# Substitutions in a minibinder against Halobacteriovorax 8-oxo-dGTP diphosphatase

An isoleucine on a β-strand of the target, 8-oxo-dGTP diphosphatase from Halobacteriovorax, offers a binder both a greasy side chain and a backbone available for hydrogen bonding. All structures and binding outcomes here are computed predictions, not measurements.

Target sequence: MVTPVSIVILIRSIEKGSLELWMQERVEDGPLNGLLEFPGGKIEAGEDSHQAARREFLEEASVSLSKTFLFKIKTHTYKDRSVCLFVHFAQGDDVSPANGQWFKFNFNEMSLPYKERLPEVNYEIIDDLLNYIDRHQRAGMLENIWAQKS

Starting 66-residue binder: NKIRKLSKKEEEVLQYLITKLINGEPVSKKEIKKLKKFAKILKKHPKDTSQYHIYQDLKMLLDKAQ

Backbone model:
Amino acid sequence: MVTPVSIVILIRSIEKGSLELWMQERVEDGPLNGLLEFPGGKIEAGEDSHQAARREFLEEASVSLSKTFLFKIKTHTYKDRSVCLFVHFAQGDDVSPANGQWFKFNFNEMSLPYKERLPEVNYEIIDDLLNYIDRHQRAGMLENIWAQKS
Amino acid sequence: NKIRKLSKKEEEVLQYLITKLINGEPVSKKEIKKLKKFAKILKKHPKDTSQYHIYQDLKMLLDKAQ
Repeated sequence: MVTPVSIVILIRSIEKGSLELWMQERVEDGPLNGLLEFPGGKIEAGEDSHQAARREFLEEASVSLSKTFLFKIKTHTYKDRSVCLFVHFAQGDDVSPANGQWFKFNFNEMSLPYKERLPEVNYEIIDDLLNYIDRHQRAGMLENIWAQKS
Repeated sequence: NKIRKLSKKEEEVLQYLITKLINGEPVSKKEIKKLKKFAKILKKHPKDTSQYHIYQDLKMLLDKAQ
């Protein structure tokens, strides 16, 4: 069985070559303690992936997001389970979320920062997002990332 | 009672075409037809499955593309 999961990447300070992402530190009694993750959770029956993304962000980061944008659908298989990730992003320039921190990612670096704190799947997602943003900047269409409402 | 699952090859094509829609890349009439066929298959899955939720997002993307 593949569990449907929505996550939200809140983005601020989109500049040429860098951006800041909201991430939360996992707290548990186990080996995953301290790893960085994006707010999110299982998509419930009766909601779509955008509704789940906004609901989970409100629950975990205490902010009501008005709009989320689907960026990627990705299946990831762990040893004992599989999830289908519906990866959303949202604009965070005027948002003050809770229970996490802003992390800076530069396109220019040879490898992604924070490597000891990032699960491999989050590395892949961040890399894909950086490429997505870079493509829109190169095309002069960065405003279109936020304007997908119409 | 048997629900059709996409093959690995079909999943790769679906992923490729969904990515084109998300990126705003041009999609041909033939590609739209193929996406609509995938949507019909996915729609028949139970509403608590990844397949059904992929259908929901695919429908939104297709509605925007016309």

That isoleucine is Ile73. The binder's helix 1 lies along the target's Leu70, Phe71 and Ile73, while helix 3 runs from the target's Pro4, Cys84 and Phe86 to its polar Asp48, Ser49 and His50. Each mutant is made from, and compared with, the incumbent, the best design so far.

## The two contact helices

There is reason to expect that I22F/S50I/I54M makes binding much weaker. The original binder residues touch the target at Leu70 and Phe71 (Ile22), Val2 and Cys84 (Ser50), and Ile73, Cys84 and Phe86 (Ile54). The mutant cannot be placed reliably. Crowding is plausible, but no single substitution can be blamed.

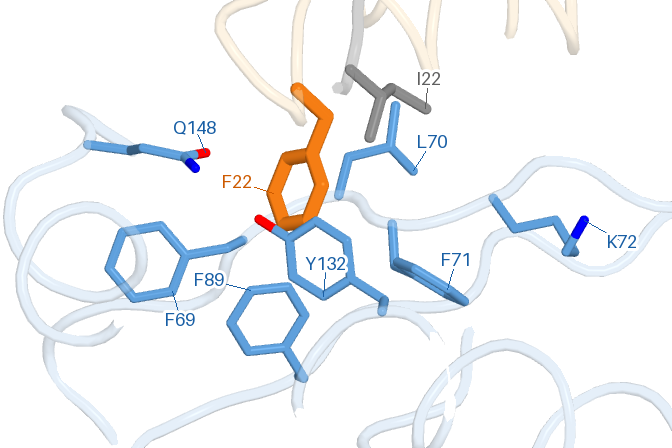
I22F near target Leu70, Phe71 and Tyr132, with the old side chain gray, the new one orange and target residues blue. Throughout, dashed lines are the polar contacts of just the one model drawn; the text counts only contacts that most of the models share.

For S50A, the takeaway is that predicted binding improves. This helix 3 position gives up a hydrogen bond to the backbone of target Val2 but stays against Cys84. Alanine probably suits the nonpolar pocket and the helix better than serine does. This mutant becomes the incumbent.

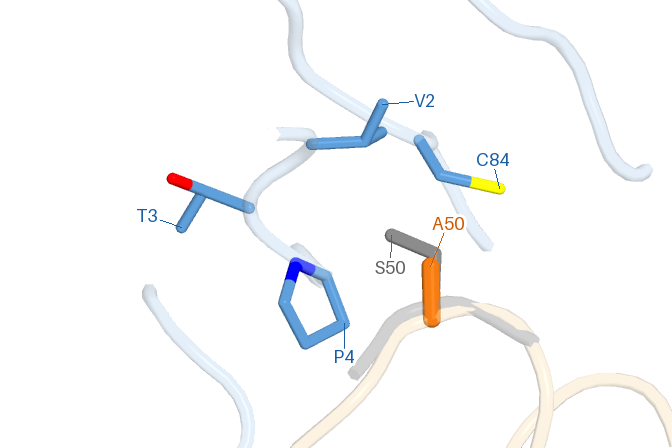
S50A beside target Val2, Pro4 and Cys84.

The Q15I/I54V mutant is predicted to lose much of its affinity. In helix 1, Ile15 trades a hydrogen bond to the backbone of target Ile73 for nonpolar contact. The shorter Val54 keeps target Phe86 but no longer reaches Cys84, and binder Asp57 loses its bond to target His50. Any of these losses could contribute.

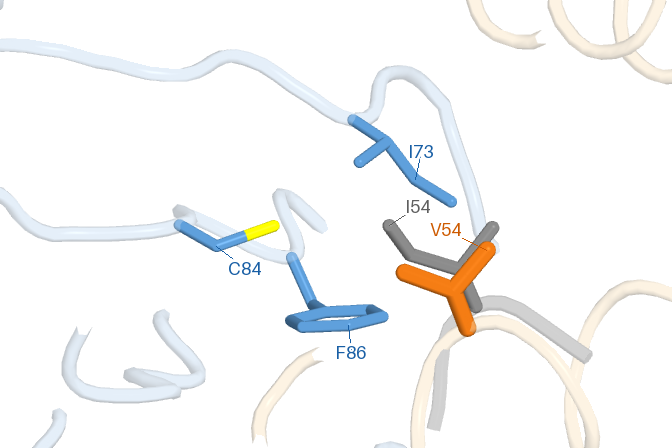
I54V with target Ile73, Cys84 and Phe86.

A50V/M60K can be expected to make binding neither stronger nor weaker. Val50 adds target Val2 and Pro4 to the Cys84 contact. In helix 3, Lys60 replaces methionine's packing with a salt bridge to target Asp48 and a hydrogen bond to His50. Binder Ile18 meanwhile loses target Ile73, and Ile54 shifts from Cys84 to Ile73, so gains and losses may cancel. The incumbent stays.

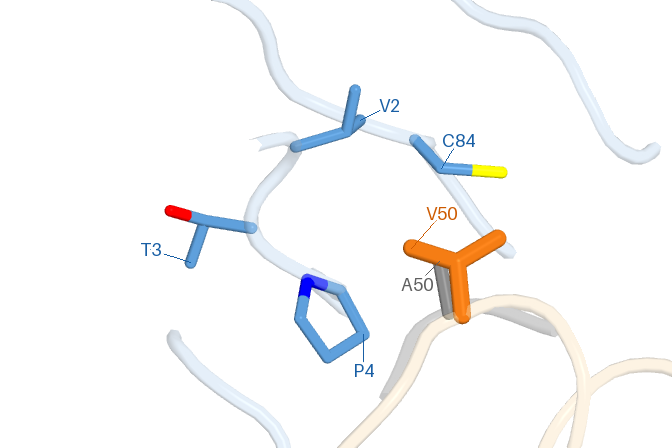
A50V among target Val2, Pro4 and Cys84.

With T19N/N23K, modelled binding improves. In helix 1, Thr19 has no consistent contact, whereas Asn19 rests on target Lys72 and hydrogen-bonds to the Ile73 backbone, as binder Gln15 moves to Thr75. Asn23 only grazes the target, but Lys23 lies against Phe71 and Tyr132 and forms a salt bridge with Asp128, apparently tolerating the nearby positive Lys72. Both substitutions are kept, and their shares cannot be separated.

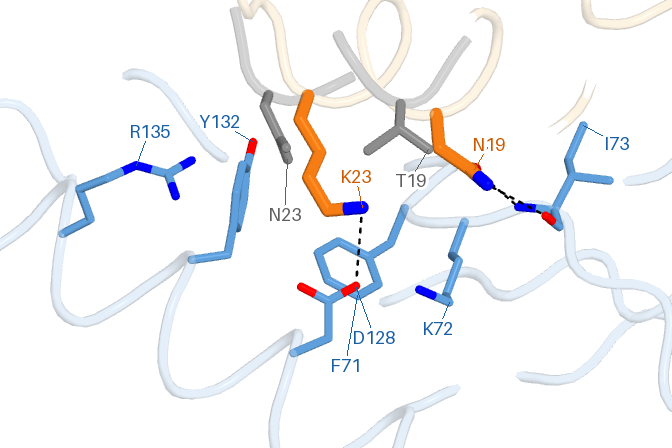
T19N and N23K near target Lys72, Ile73, Asp128 and Tyr132.

The I18L/A50F/K64I mutant should, by prediction, lose a great deal of affinity. The partners on the target are unchanged: Ile73 for position 18, Val2, Pro4 and Cys84 for position 50, and Lys149 for position 64. The contacts therefore do not explain the drop, though phenylalanine may be too bulky for alanine's place.

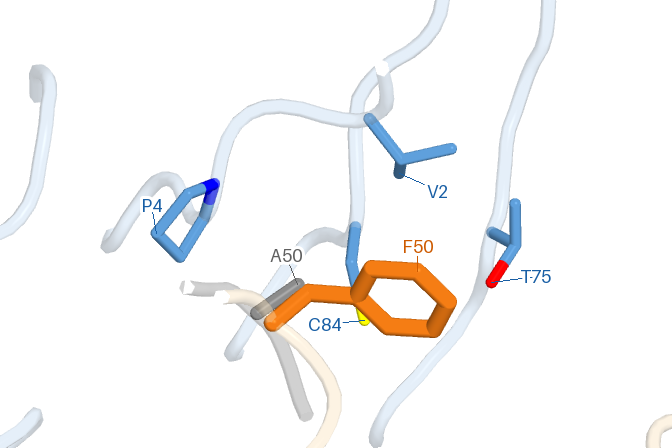
A50F with target Val2, Pro4, Thr75 and Cys84.

## The N-terminal loop and helix 1

There is reason to expect stronger binding from K2F/R4K/Q15F. In the binder's loop, Phe2 reaches target Val2 and Thr75, where lysine has no lasting contact, and position 4 remains unengaged. Phe15 exchanges a hydrogen bond to target Thr75 for packing across Ile73 and Thr75. The added nonpolar cover plausibly outweighs the loss of binder Ile18's packing and of Glu25's salt bridge to target Arg135. All three substitutions carry forward.

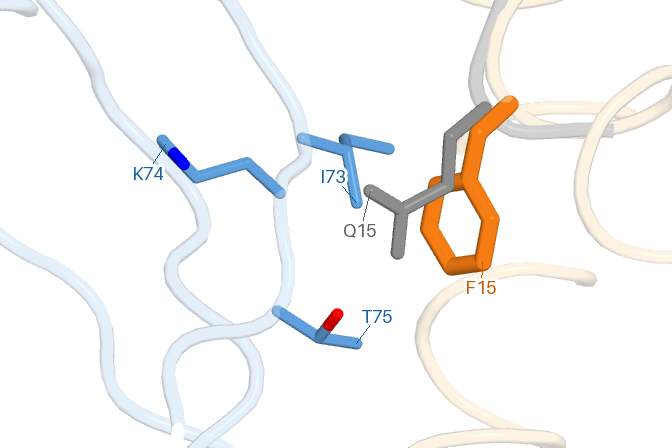
Q15F beside target Ile73, Lys74 and Thr75.

For F2L/K23N, predicted binding holds steady. Leu2 keeps target Val2 but not Thr75. Asn23 retains Tyr132 and a hydrogen bond to the Phe71 backbone, shedding both the Asp128 salt bridge and the like-charge approach to Lys72. Those electrostatic changes may offset each other. The incumbent is retained.

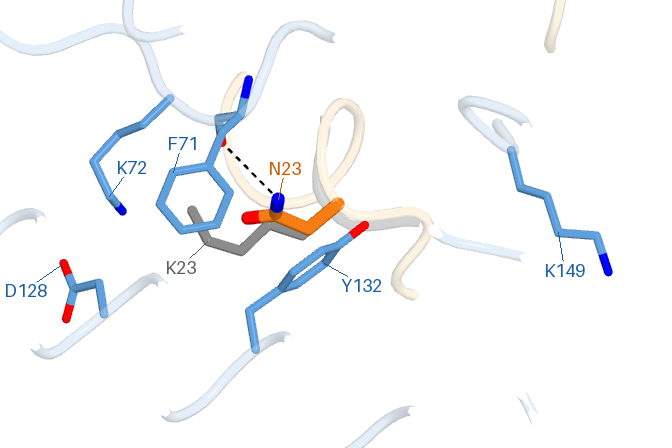
K23N near target Phe71, Lys72, Asp128 and Tyr132.

The I22E mutant is expected to lose affinity sharply. Binder Ile22 covers the target strand from Leu70 through Ile73, and with glutamate no dependable complex emerges. The likely cause is the cost of burying a charge against this largely hydrophobic surface.

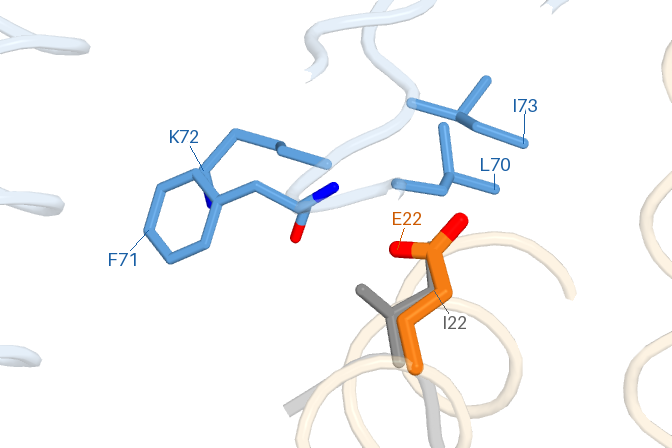
I22E against target Leu70, Phe71, Lys72 and Ile73.

I18F/L21I is predicted to make binding far weaker. In helix 1, Ile18 only brushes target Ile73, whereas Phe18 presses on both Leu70 and Ile73. Position 21 stays off the target. The added contact does not account for the result; a crowded ring or a helix less stable with the β-branched Ile21 might.

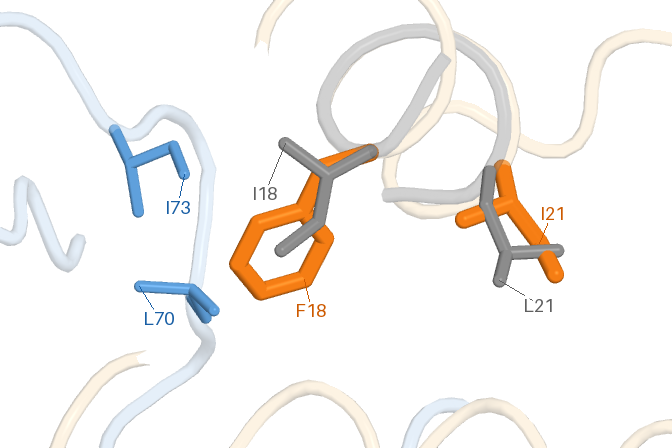
I18F and L21I, shown with target Leu70 and Ile73.

With F15Y/M60G, computed binding deteriorates. Tyr15 stays on target Ile73 but hydrogen-bonds to Thr75 instead of packing against it. Gly60 gives up a marginal contact with target His50, and binder Gln56 leaves Asp48, although small contacts appear elsewhere. Either the added hydroxyl or a helix loosened by glycine could be responsible.

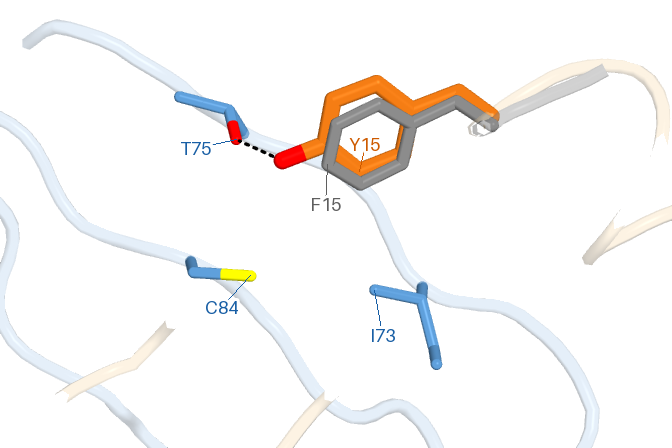
F15Y with target Ile73, Thr75 and Cys84.

The F2W/F15V/D57E mutant is predicted to lose affinity heavily. The binder shifts, Trp2 finds no steady partner, and Val15 touches target Leu70 and Ile73, so neither position covers Thr75. In helix 3, Glu57 keeps a hydrogen bond to target Ser49 but leaves Leu70 and approaches the negative Asp48. Lost packing and repulsion may both matter.

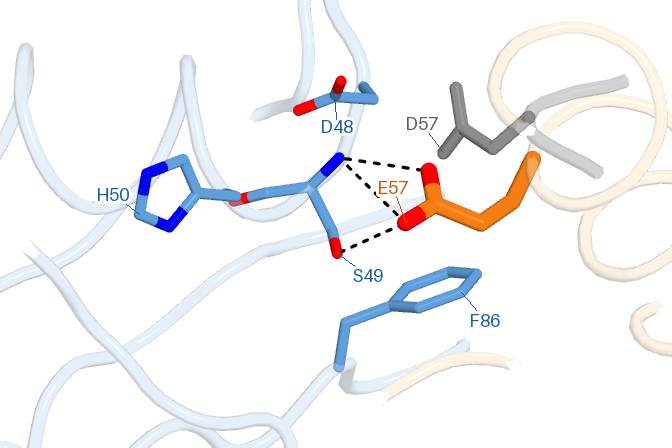
D57E near target Asp48, Ser49, His50 and Phe86, with the old binder overlaid on the new pose.

There is reason to expect much weaker binding from N19M. Methionine leans on target Lys72 but cannot reproduce asparagine's hydrogen bond to the Ile73 backbone. Neighboring binder residues Phe15, Ile22 and Lys23 each lose some packing, which suggests that the bond holds helix 1 in register.

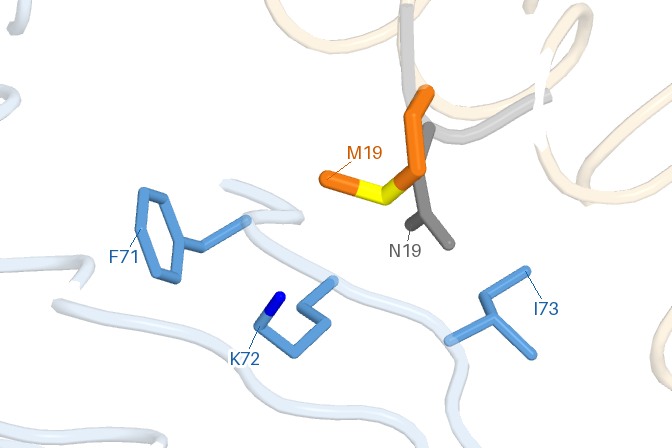
N19M beside target Phe71, Lys72 and Ile73.

For L21Y/K23E/T49I, predicted binding deteriorates severely. Binder Leu21 has no regular contact and the loop residue Thr49 only skims target Pro4, while Lys23 pairs with Asp128. The mutant yields no trustworthy pose. Repulsion between Glu23 and target Asp128 is a reasonable suspect, but it is not isolated.

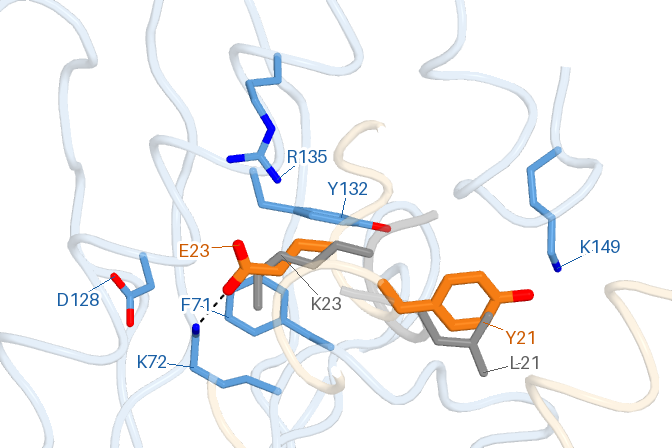
K23E and L21Y, shown with target Phe71, Lys72, Asp128 and Tyr132.

## Helix 3 and the edges of the site

The H53F/D57E mutant is expected to lose affinity. Binder His53 sits among target Pro4, Ile43 and Phe86. In a different pose, Phe53 leaves Ile43 and picks up Val2 and Cys84, while Glu57 again comes close to Asp48. Ring size, charge repulsion or both may displace the helix.

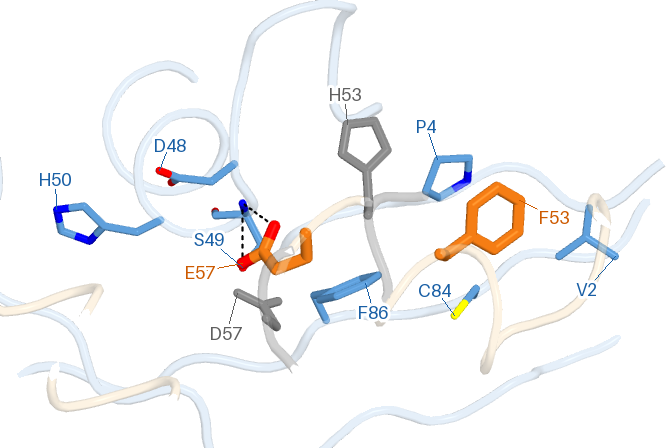
H53F and D57E with target Pro4, Asp48, Ser49 and Phe86.

M60Q should leave modelled binding neither stronger nor weaker. Methionine makes only glancing contact with target His50, and glutamine does likewise with Asp48 and His50, as befits a tolerant edge position. The substitution is not adopted.

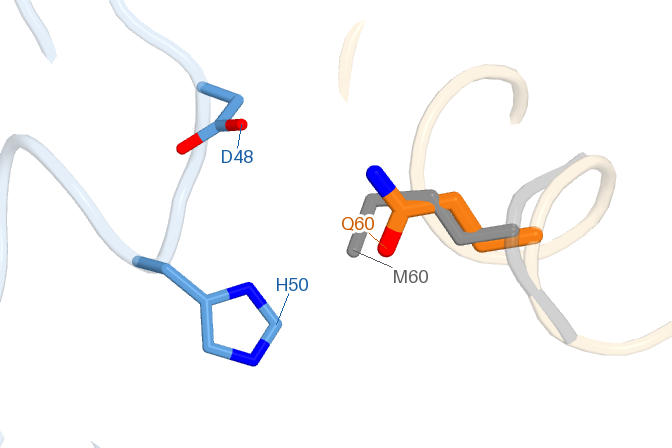
M60Q near target Asp48 and His50.

With I22L/K23L/E25D, predicted binding deteriorates. The binder docks differently, with Leu22 on target His50 and Leu70 rather than along the strand. Leu23 abandons Phe71, Asp128 and Tyr132 for Lys67 and Ala147, and the loop residue Asp25 loses a faint contact with target Arg135. Helix 1 appears to have slipped from its usual anchors.

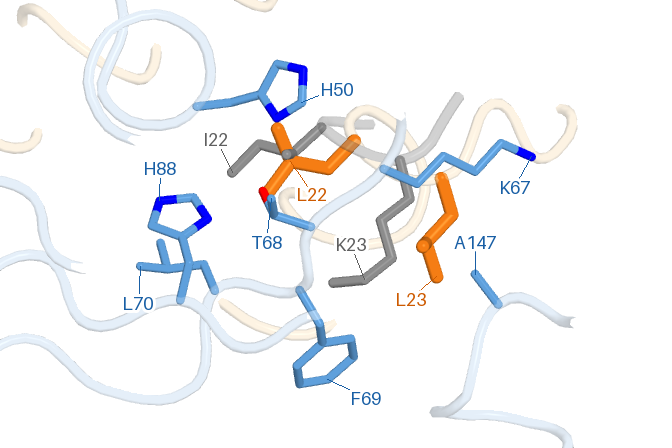
I22L and K23L near target His50, Lys67, Leu70 and Ala147, with the old binder overlaid on the new pose.

The H53Y mutant is predicted to lose affinity. Tyr53 keeps target Pro4 and Phe86 and gains a hydrogen bond to the Val2 backbone, but it leaves Ile43 and the pose changes. Together with the Phe53 mutant, this suggests that the pocket fits histidine's smaller ring better.

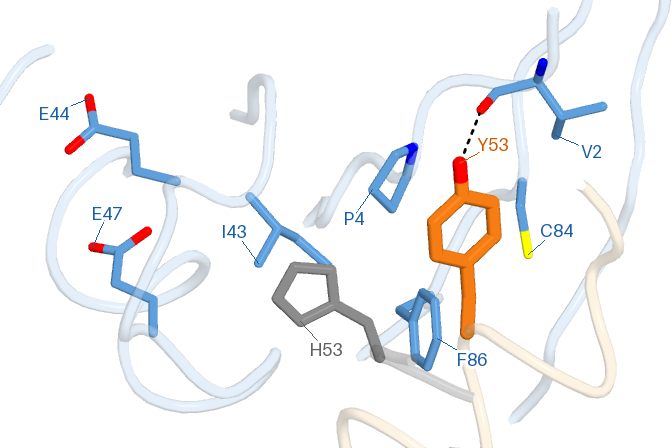
H53Y among target Val2, Pro4, Ile43 and Phe86.

There is reason to expect that K64I makes binding weaker. Near the end of helix 3, Lys64 lightly touches target Gln148, Lys149 and Ser150, while isoleucine makes no stable contact. The distant binder Phe2 also loses target Val2 and Thr75. Such light local contacts do not readily explain the decline.

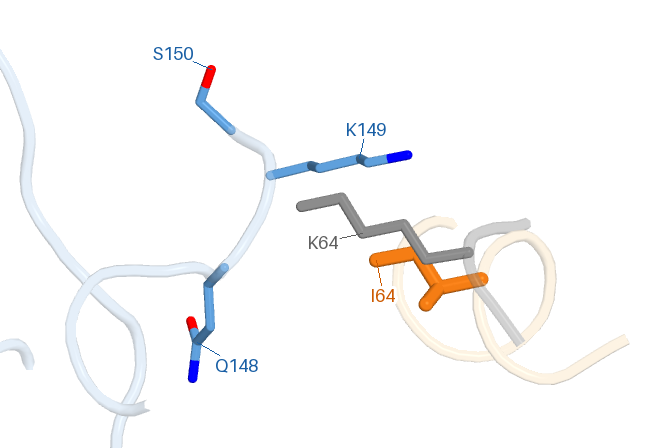
K64I near target Gln148, Lys149 and Ser150.

## What the target favors

The best design carries K2F/R4K/Q15F/T19N/N23K/S50A. It has a confidently modelled interface and is predicted to bind far better than the starting design.

Final sequence: NFIKKLSKKEEEVLFYLINKLIKGEPVSKKEIKKLKKFAKILKKHPKDTAQYHIYQDLKMLLDKAQ

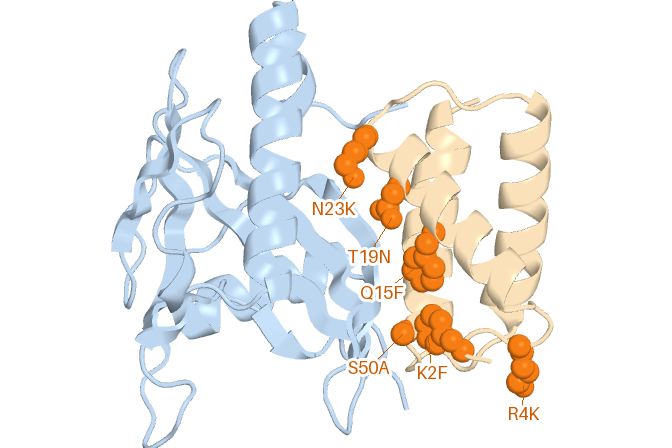
The final complex, with the target pale blue, the binder pale orange and side chains that differ from the start as orange spheres.

Along helix 1, the predictions favor hydrophobic Ile22 over the target's Leu70–Ile73 strand, with Asn19 hydrogen-bonding to the Ile73 backbone. Binder Phe15 and Phe2 extend the nonpolar cover to target Thr75 and Val2, although their benefit appears only in combination. Position 23 suits lysine, and apparently asparagine, either of which can bond to the backbone of target Phe71.

Along helix 3, they favor a small nonpolar residue at 50, histidine at 53 and isoleucine at 54 against the target patch of Pro4, Cys84 and Phe86, with Asp57 bonding to target Ser49. Position 60 accepts glutamine as well as methionine, and 64 does better as lysine than as isoleucine.

The predictions argue most directly against glutamate at binder position 22, methionine at 19 and tyrosine at 53. Bulky residues at 18 or 50 and glutamate at 23 or 57 are also suspect, though they appear only alongside other substitutions.